# Substitutions in a nanobody designed against a halobacterial output domain

The target was a halobacterial output domain-containing protein from Haloquadratum walsbyi: MPSDIDSTDTHPSDSQDMVSSGDTFGVGIHITESDLQFIVHVPSDINSGWTDPTTFQKQIETIVWNHLEKSTILKRLANQYEVGTTVSLGRITLSSDGTVHNISLINVEEL

The starting binder was this nanobody (VHH): EVQLVESGGGLVQPGGSLRLSCAASGFTFRHYLMSWVRQAPGKGLEWVATIEQFLGDADYVDSVQGRFTISRDNAKKSLYLQMNSLRAEDTAVYYCARNKGNWLGESYYFDKRGQGTLVTVSS

Folding the sequences together gives this model.
Amino acid sequence: MPSDIDSTDTHPSDSQDMVSSGDTFGVGIHITESDLQFIVHVPSDINSGWTDPTTFQKQIETIVWNHLEKSTILKRLANQYEVGTTVSLGRITLSSDGTVHNISLINVEEL
Amino acid sequence: EVQLVESGGGLVQPGGSLRLSCAASGFTFRHYLMSWVRQAPGKGLEWVATIEQFLGDADYVDSVQGRFTISRDNAKKSLYLQMNSLRAEDTAVYYCARNKGNWLGESYYFDKRGQGTLVTVSS
């Protein structure tokens, strides 16, 4: 049974958005002494349909670097942030079938 | 040294509005999630709202959702709370707080806060 919501409270431009679901993942870079690590922050209420953490993390990273200039972002972070810092790059909403529902990522000027 | 200085509190009637401000110094403001927390007389500290550093996304306690708006200006190192439709239960000392965390929607850990500004909602 759907969890209570998607039948009665929708509005005009919504017919395509009504089937939208998925989980929203935070994405960021953790700075170490030796490297810059891509981090996926998994929401505590994640849908149980996810089966392979390694696969979805790689997919999310691929999406991020298709939208952001990787070398520019990593250079900025290495030059302007201290070791031990995790810097959020934004959020991605993704369902377990691989469908991307939303991408909300920073602009490099904001860093 | 890290400093957070709140202002804008006062006495207001139910249904009224106030805008709180917080001036930050001594740290790189744009690198931190920032929060408003409050303490009603005789009560513990209650989280009110948090705003993310860059995209401006925000999270609110249920009791203020739709009435309060948190905002920030990174160039001015300032945090704001617009409080509308105020109720007696909003009476509290409001504190600007710096978060240690990196993401909205998680437990929030405040490592610095100011001295607070008093908001009294009374008819």

The site lay around the target's Gly84 to Arg91 strand, together with His41 on another strand, the Tyr81 to Val83 loop and residues near the C terminus. Numbering is sequential along each chain and follows no antibody scheme. All structures and binding effects below, however plausible, were computed rather than measured.

## CDR1 and CDR2

The first design carried p.Phe54Tyr in the binder's CDR2. The starting nanobody had no reliable pose on the target, so Phe54 had no assignable partners. The substitution was predicted to be deleterious and was dropped. With the added hydroxyl the pose remained uncertain, leaving no contacts to explain the result.

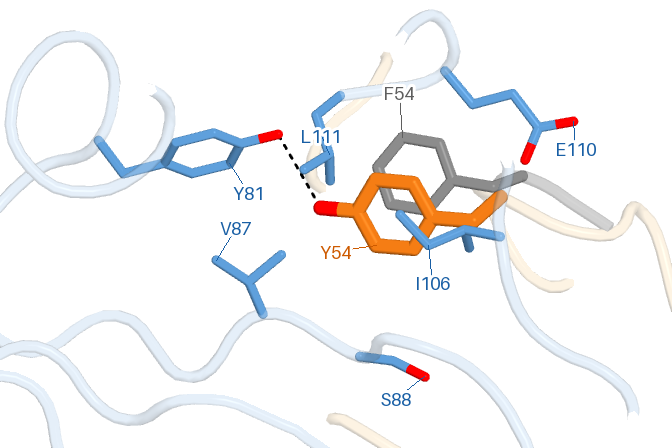
The p.Phe54Tyr substitution, with the old side chain in gray, the new one in orange and target residues, including Tyr81, Val87 and Ile106, in blue. Here and below, any dashes link polar atoms that lie close in one sampled model; the discussion ignores those that don't recur across predictions.

Next, p.Arg30Trp replaced a charged CDR1 residue, also without defined contacts, with a large aromatic one. The calculation disfavored it. No dependable pose emerged to suggest why, and the starting sequence remained the running best.

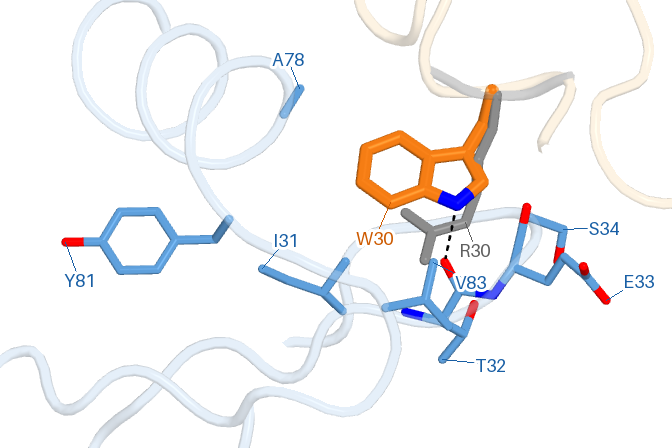
The p.Arg30Trp substitution near target Glu33, Tyr81 and Val83, with the previous binder overlaid on the new pose.

In CDR2, p.Leu55Ile moved the branch point of a hydrophobic side chain whose partners were likewise unknown. This design was expected to be a weaker binder and was set aside. Its placement was too uncertain to interpret.

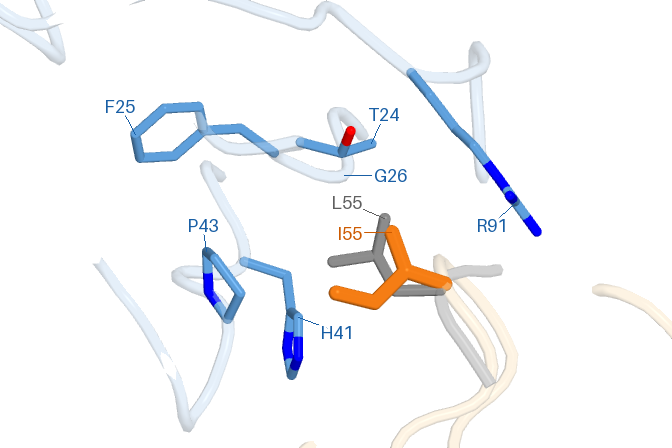
The p.Leu55Ile substitution near target Phe25, His41 and Arg91, with the previous binder overlaid on the new pose.

With p.Leu33Phe, a CDR1 leucine that had no assigned contacts became aromatic. The calculation strongly favored this design, which became the running best. The nanobody now took a well-defined pose, with Phe33 lying against target Thr86 and Ser88. Alternate residues of a strand point the same way, and these small side chains probably offered a shallow surface that a broad ring covered well.

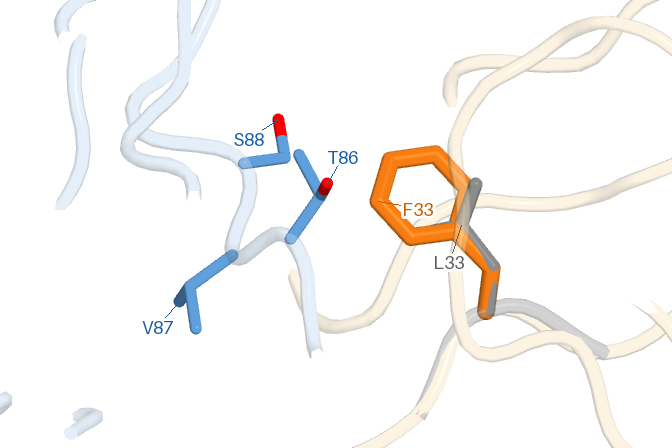
The p.Leu33Phe substitution beside target Thr86, Val87 and Ser88, with the previous binder overlaid on the new pose.

On that background came p.Gln53Asp. Binder Gln53 had hydrogen-bonded to the backbone of target Thr86 and Ser88 while resting against Val87. The change was predicted to be highly deleterious and was discarded. The pose became uncertain again. Aspartate is shorter than glutamine and its charged side chain cannot donate hydrogen bonds, so it plausibly failed to engage that backbone.

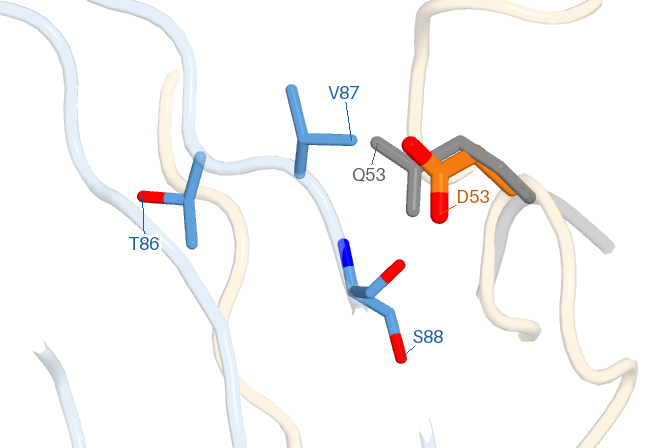
The p.Gln53Asp variant overlaid on the earlier pose, beside target Thr86, Val87 and Ser88.

## CDR3 and the surface around target His41 and Thr86

The substitution p.Leu104Gly removed a CDR3 side chain that had leaned on target His41. It was predicted to be beneficial and joined Phe33 in the running best. Gly104 made no persistent contact, but binder Phe54 now reached target Val87 and binder Asn102 met Thr86. Meanwhile, binder Lys100 lost hydrogen bonds to the backbone of Val83 and Thr86. Less bulk or more flexibility may have let the loops settle differently, though this mixed exchange did not clearly explain the gain.

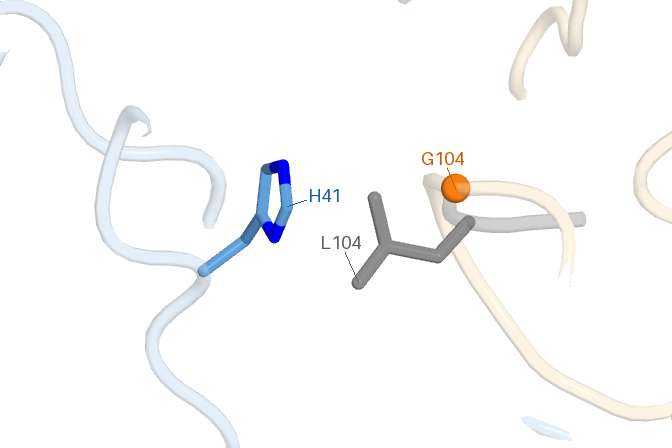
The p.Leu104Gly substitution beside target His41.

Its neighbor was changed by p.Trp103Glu. The indole had covered target Gly26, Val27, His41 and Ser88. A much weaker binder was expected, so tryptophan stayed. Glu103 found no stable partner, the pose shifted, and binder Asp59 lost its hydrogen bond to His41. A carboxylate, which is costly to remove from water, was probably a poor replacement for a ring on this patch.

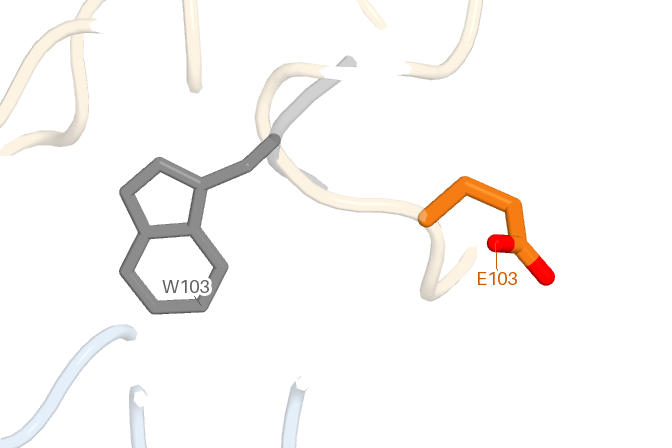
The p.Trp103Glu substitution, with the previous binder overlaid on the new pose and no target residues drawn.

At the same position, p.Trp103Phe offered those target residues a smaller ring. This was predicted to be neutral, and the running best was unchanged. Phe103 touched only His41 and the Asp59 hydrogen bond disappeared, while binder Lys100 gained contact with target Gly84. Set beside the glutamate result, this suggested that an aromatic surface mattered more than the full size of the indole.

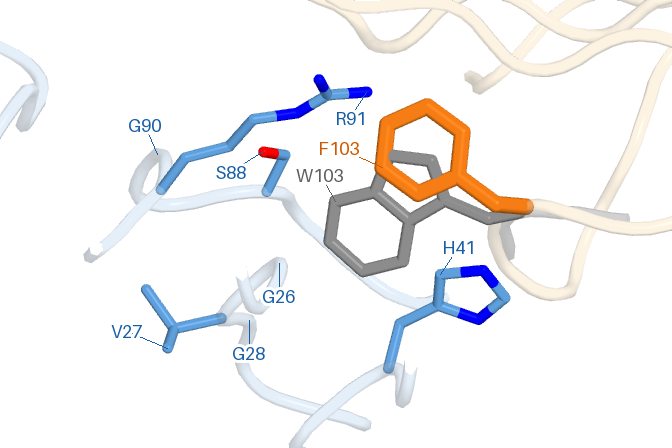
The p.Trp103Phe substitution among target Gly26, Val27, His41 and Ser88.

The next design, p.Gly101Pro, altered a binder residue whose backbone hydrogen-bonded to target Thr86. It was strongly disfavored by the calculation and was not kept. Pro101 retained a backbone bond to Thr86, and binder Trp103 picked up target Ile39. However, binder Tyr32, Phe54 and Asp59 lost their respective interactions with Thr85, Val87 and His41. Proline restricts backbone angles, so it may have strained the loop and disturbed the wider fit.

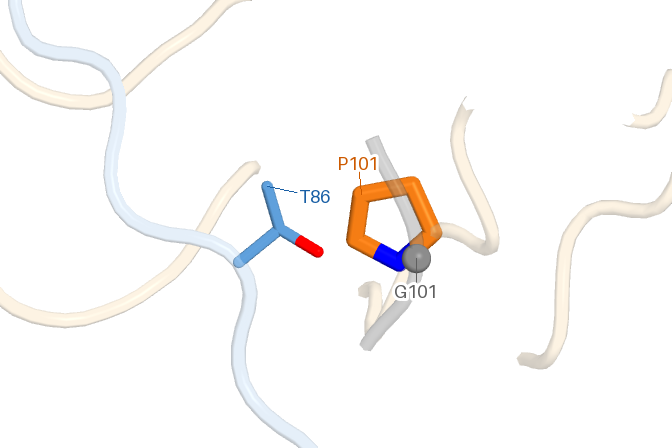
The p.Gly101Pro substitution beside target Thr86.

One residue along, p.Asn102Gly took away a side chain that had rested on target Thr86. The result was expected to be a stronger binder and became the running best. Gly102 only grazed Thr86, and binder Tyr32 lost contact with Thr85. Binder Lys100, however, recovered its hydrogen bond to the Val83 backbone and its main-chain pairing with Thr86, and also lay against Gly84. Glycine likely let CDR3 approach the strand more closely.

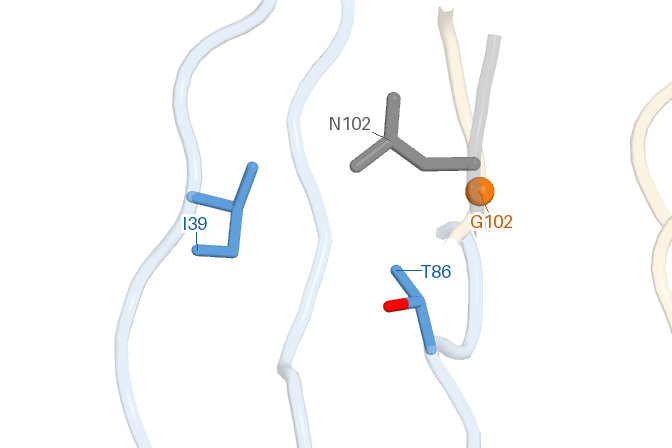
The p.Asn102Gly substitution near target Ile39 and Thr86.

With Gly102 in place, p.Trp103Phe was tried again. Here the tryptophan's only steady partner had been target His41. The calculation neither favored nor disfavored the change, and Trp103 was retained. Phe103 contacted Gly26, Val27 and His41, binder Tyr32 reached Glu82 and Thr85, and binder Asp59 traded its His41 bond for a salt bridge to Arg91. Hydrogen bonds from binder Glu52 to Ser88 and from Lys100 to Val83 were lost, so the gains and losses apparently balanced.

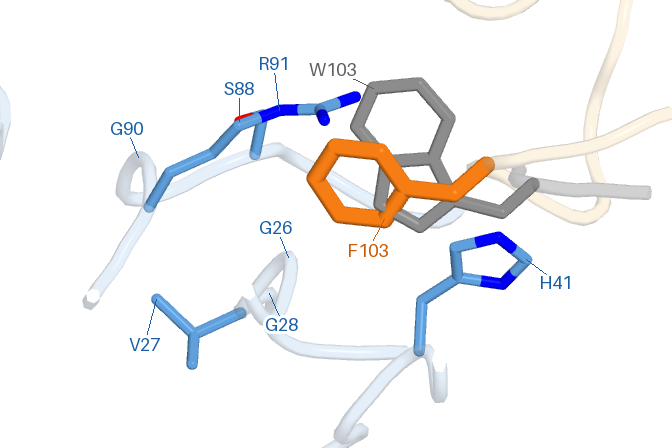
The p.Trp103Phe substitution in the Gly102 background, with target Gly26, Val27, His41 and Arg91.

## Along the target strand from Thr86 to Arg91

The reversion p.Phe33Leu replaced a binder ring that by now spanned target Thr86, Val87 and Ser88. It was predicted to be deleterious and was rejected. Leu33 reached only Thr86. Binder Glu52 and Asp59 lost their hydrogen bonds to Ser88 and His41, and Phe54 left Val87, suggesting that the ring also helped to seat CDR2.

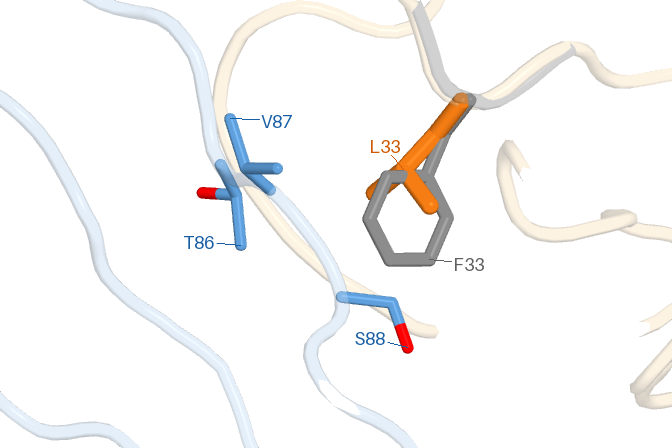
The p.Phe33Leu substitution beside target Thr86, Val87 and Ser88.

Another design, p.Phe33Ile, put a beta-branched side chain where the ring had covered that same stretch. It was expected to bind more weakly, so Phe33 stayed. Ile33 also touched only Thr86. Binder Glu52 and Asp59 formed salt bridges to target Arg91 in place of Asp57, and Trp103 met Thr86, but Phe54 and Asp59 parted from Val87 and His41. Hydrophobicity alone seemed insufficient, since neither aliphatic residue matched the ring's coverage.

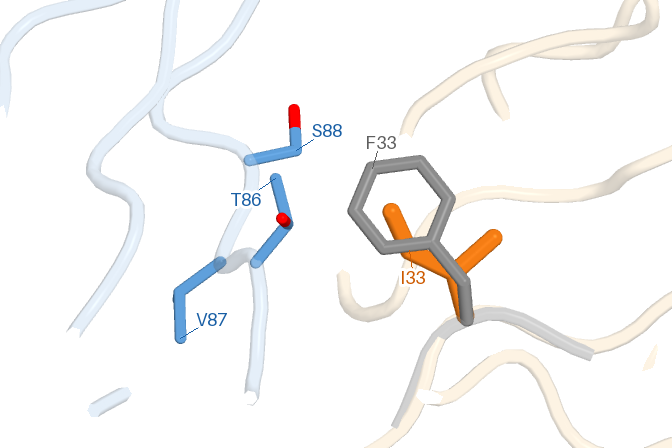
The p.Phe33Ile substitution beside target Thr86, Val87 and Ser88.

In CDR3, p.Gly102Leu added bulk where glycine had only brushed target Thr86. The calculation disfavored it heavily, and glycine was kept. Leu102 made contact with target Ile39 and Thr86, while binder Phe54 lost Val87. Those changes hardly explained so large a penalty. Because glycine outperformed both asparagine and leucine, the loop may have needed its small size or backbone freedom.

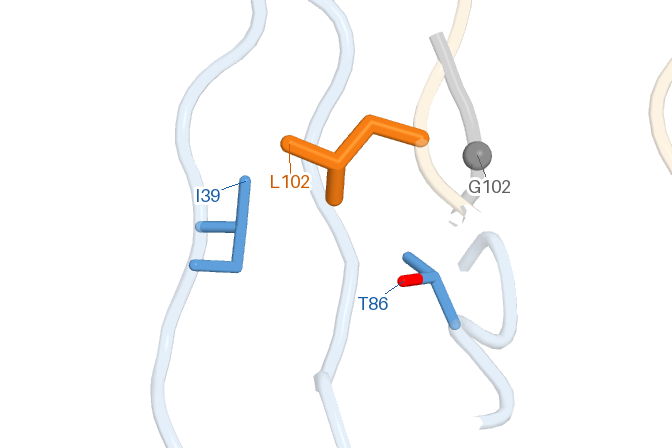
The p.Gly102Leu substitution near target Ile39 and Thr86.

With p.Gln53Phe, a ring replaced the binder amide that bonded to the backbone of target Thr86 and Ser88 and touched Val87. A weaker binder was expected, and the running best stood. Phe53 lay against target Ile106 instead. Binder Phe54 exchanged Val87 and Leu111 for Gly90 and Leu105, Leu55 lost Leu105, and Tyr32 gained Thr85. As with aspartate, the likely cost was the loss of glutamine's hydrogen bonds.

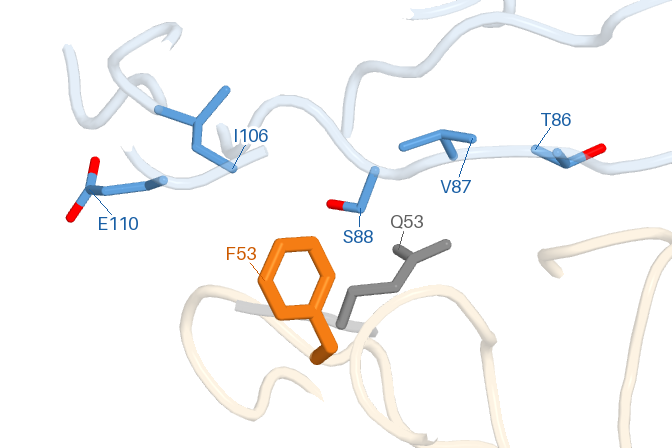
The p.Gln53Phe substitution among target Thr86, Val87, Ser88 and Ile106.

The substitution p.Asp57Ser removed the charge from a CDR2 residue that had lain against target Arg91 in a salt bridge. It was predicted to be neutral and was not carried forward. Ser57 still touched Arg91, and binder Asp59 gained packing against His41, while Phe54 lost Val87 and Lys100 lost a backbone hydrogen bond to Thr86. The salt bridge probably contributed little, as is common when water competes for both charges.

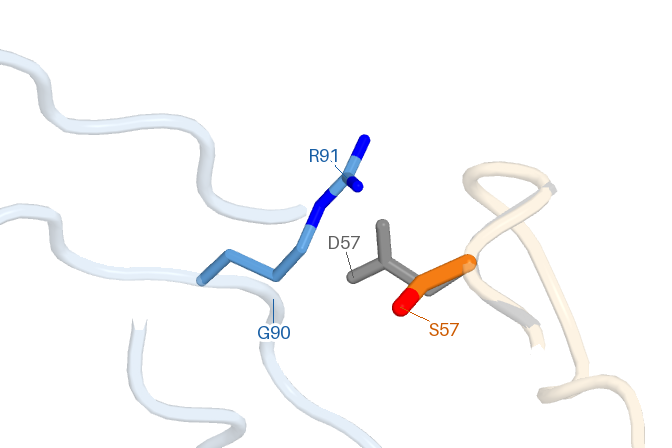
The p.Asp57Ser substitution beside target Gly90 and Arg91.

## The whole interface

The best design overall combined p.Leu33Phe, p.Asn102Gly and p.Leu104Gly: EVQLVESGGGLVQPGGSLRLSCAASGFTFRHYFMSWVRQAPGKGLEWVATIEQFLGDADYVDSVQGRFTISRDNAKKSLYLQMNSLRAEDTAVYYCARNKGGWGGESYYFDKRGQGTLVTVSS

It had a confidently modelled interface and was expected to be a much stronger binder than the starting nanobody.

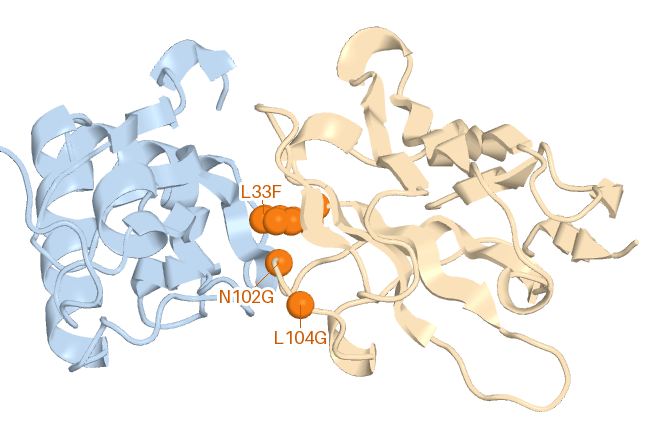
The whole final complex, with the target in pale blue, the binder in pale orange and the side chains that differ from the start as orange spheres.

The predictions favored a binder that engaged both the side chains and the backbone of the target strand around Thr86 to Ser88. That meant a phenylalanine ring at binder position 33, a hydrogen-bonding glutamine at 53, and main-chain bonds from Lys100 and Gly101 to Thr86. CDR3 fared best with glycine at 101, 102 and 104, and with either tryptophan or phenylalanine at 103 against target His41.

Around that core, binder Phe54 and Leu55 covered a hydrophobic patch formed by target Val87, Leu105, Ile106 and Leu111. Binder Arg30 bonded to the backbone of Glu110 and Leu111, and Lys100 formed a salt bridge with Glu82. These preferences were less certain, because Lys100 was never varied and the other three were changed only before a reliable pose existed. The charge at position 57 appeared dispensable.

The calculations argued against leucine or isoleucine at 33, aspartate or phenylalanine at 53, proline at 101, bulk at 102 and a carboxylate at 103.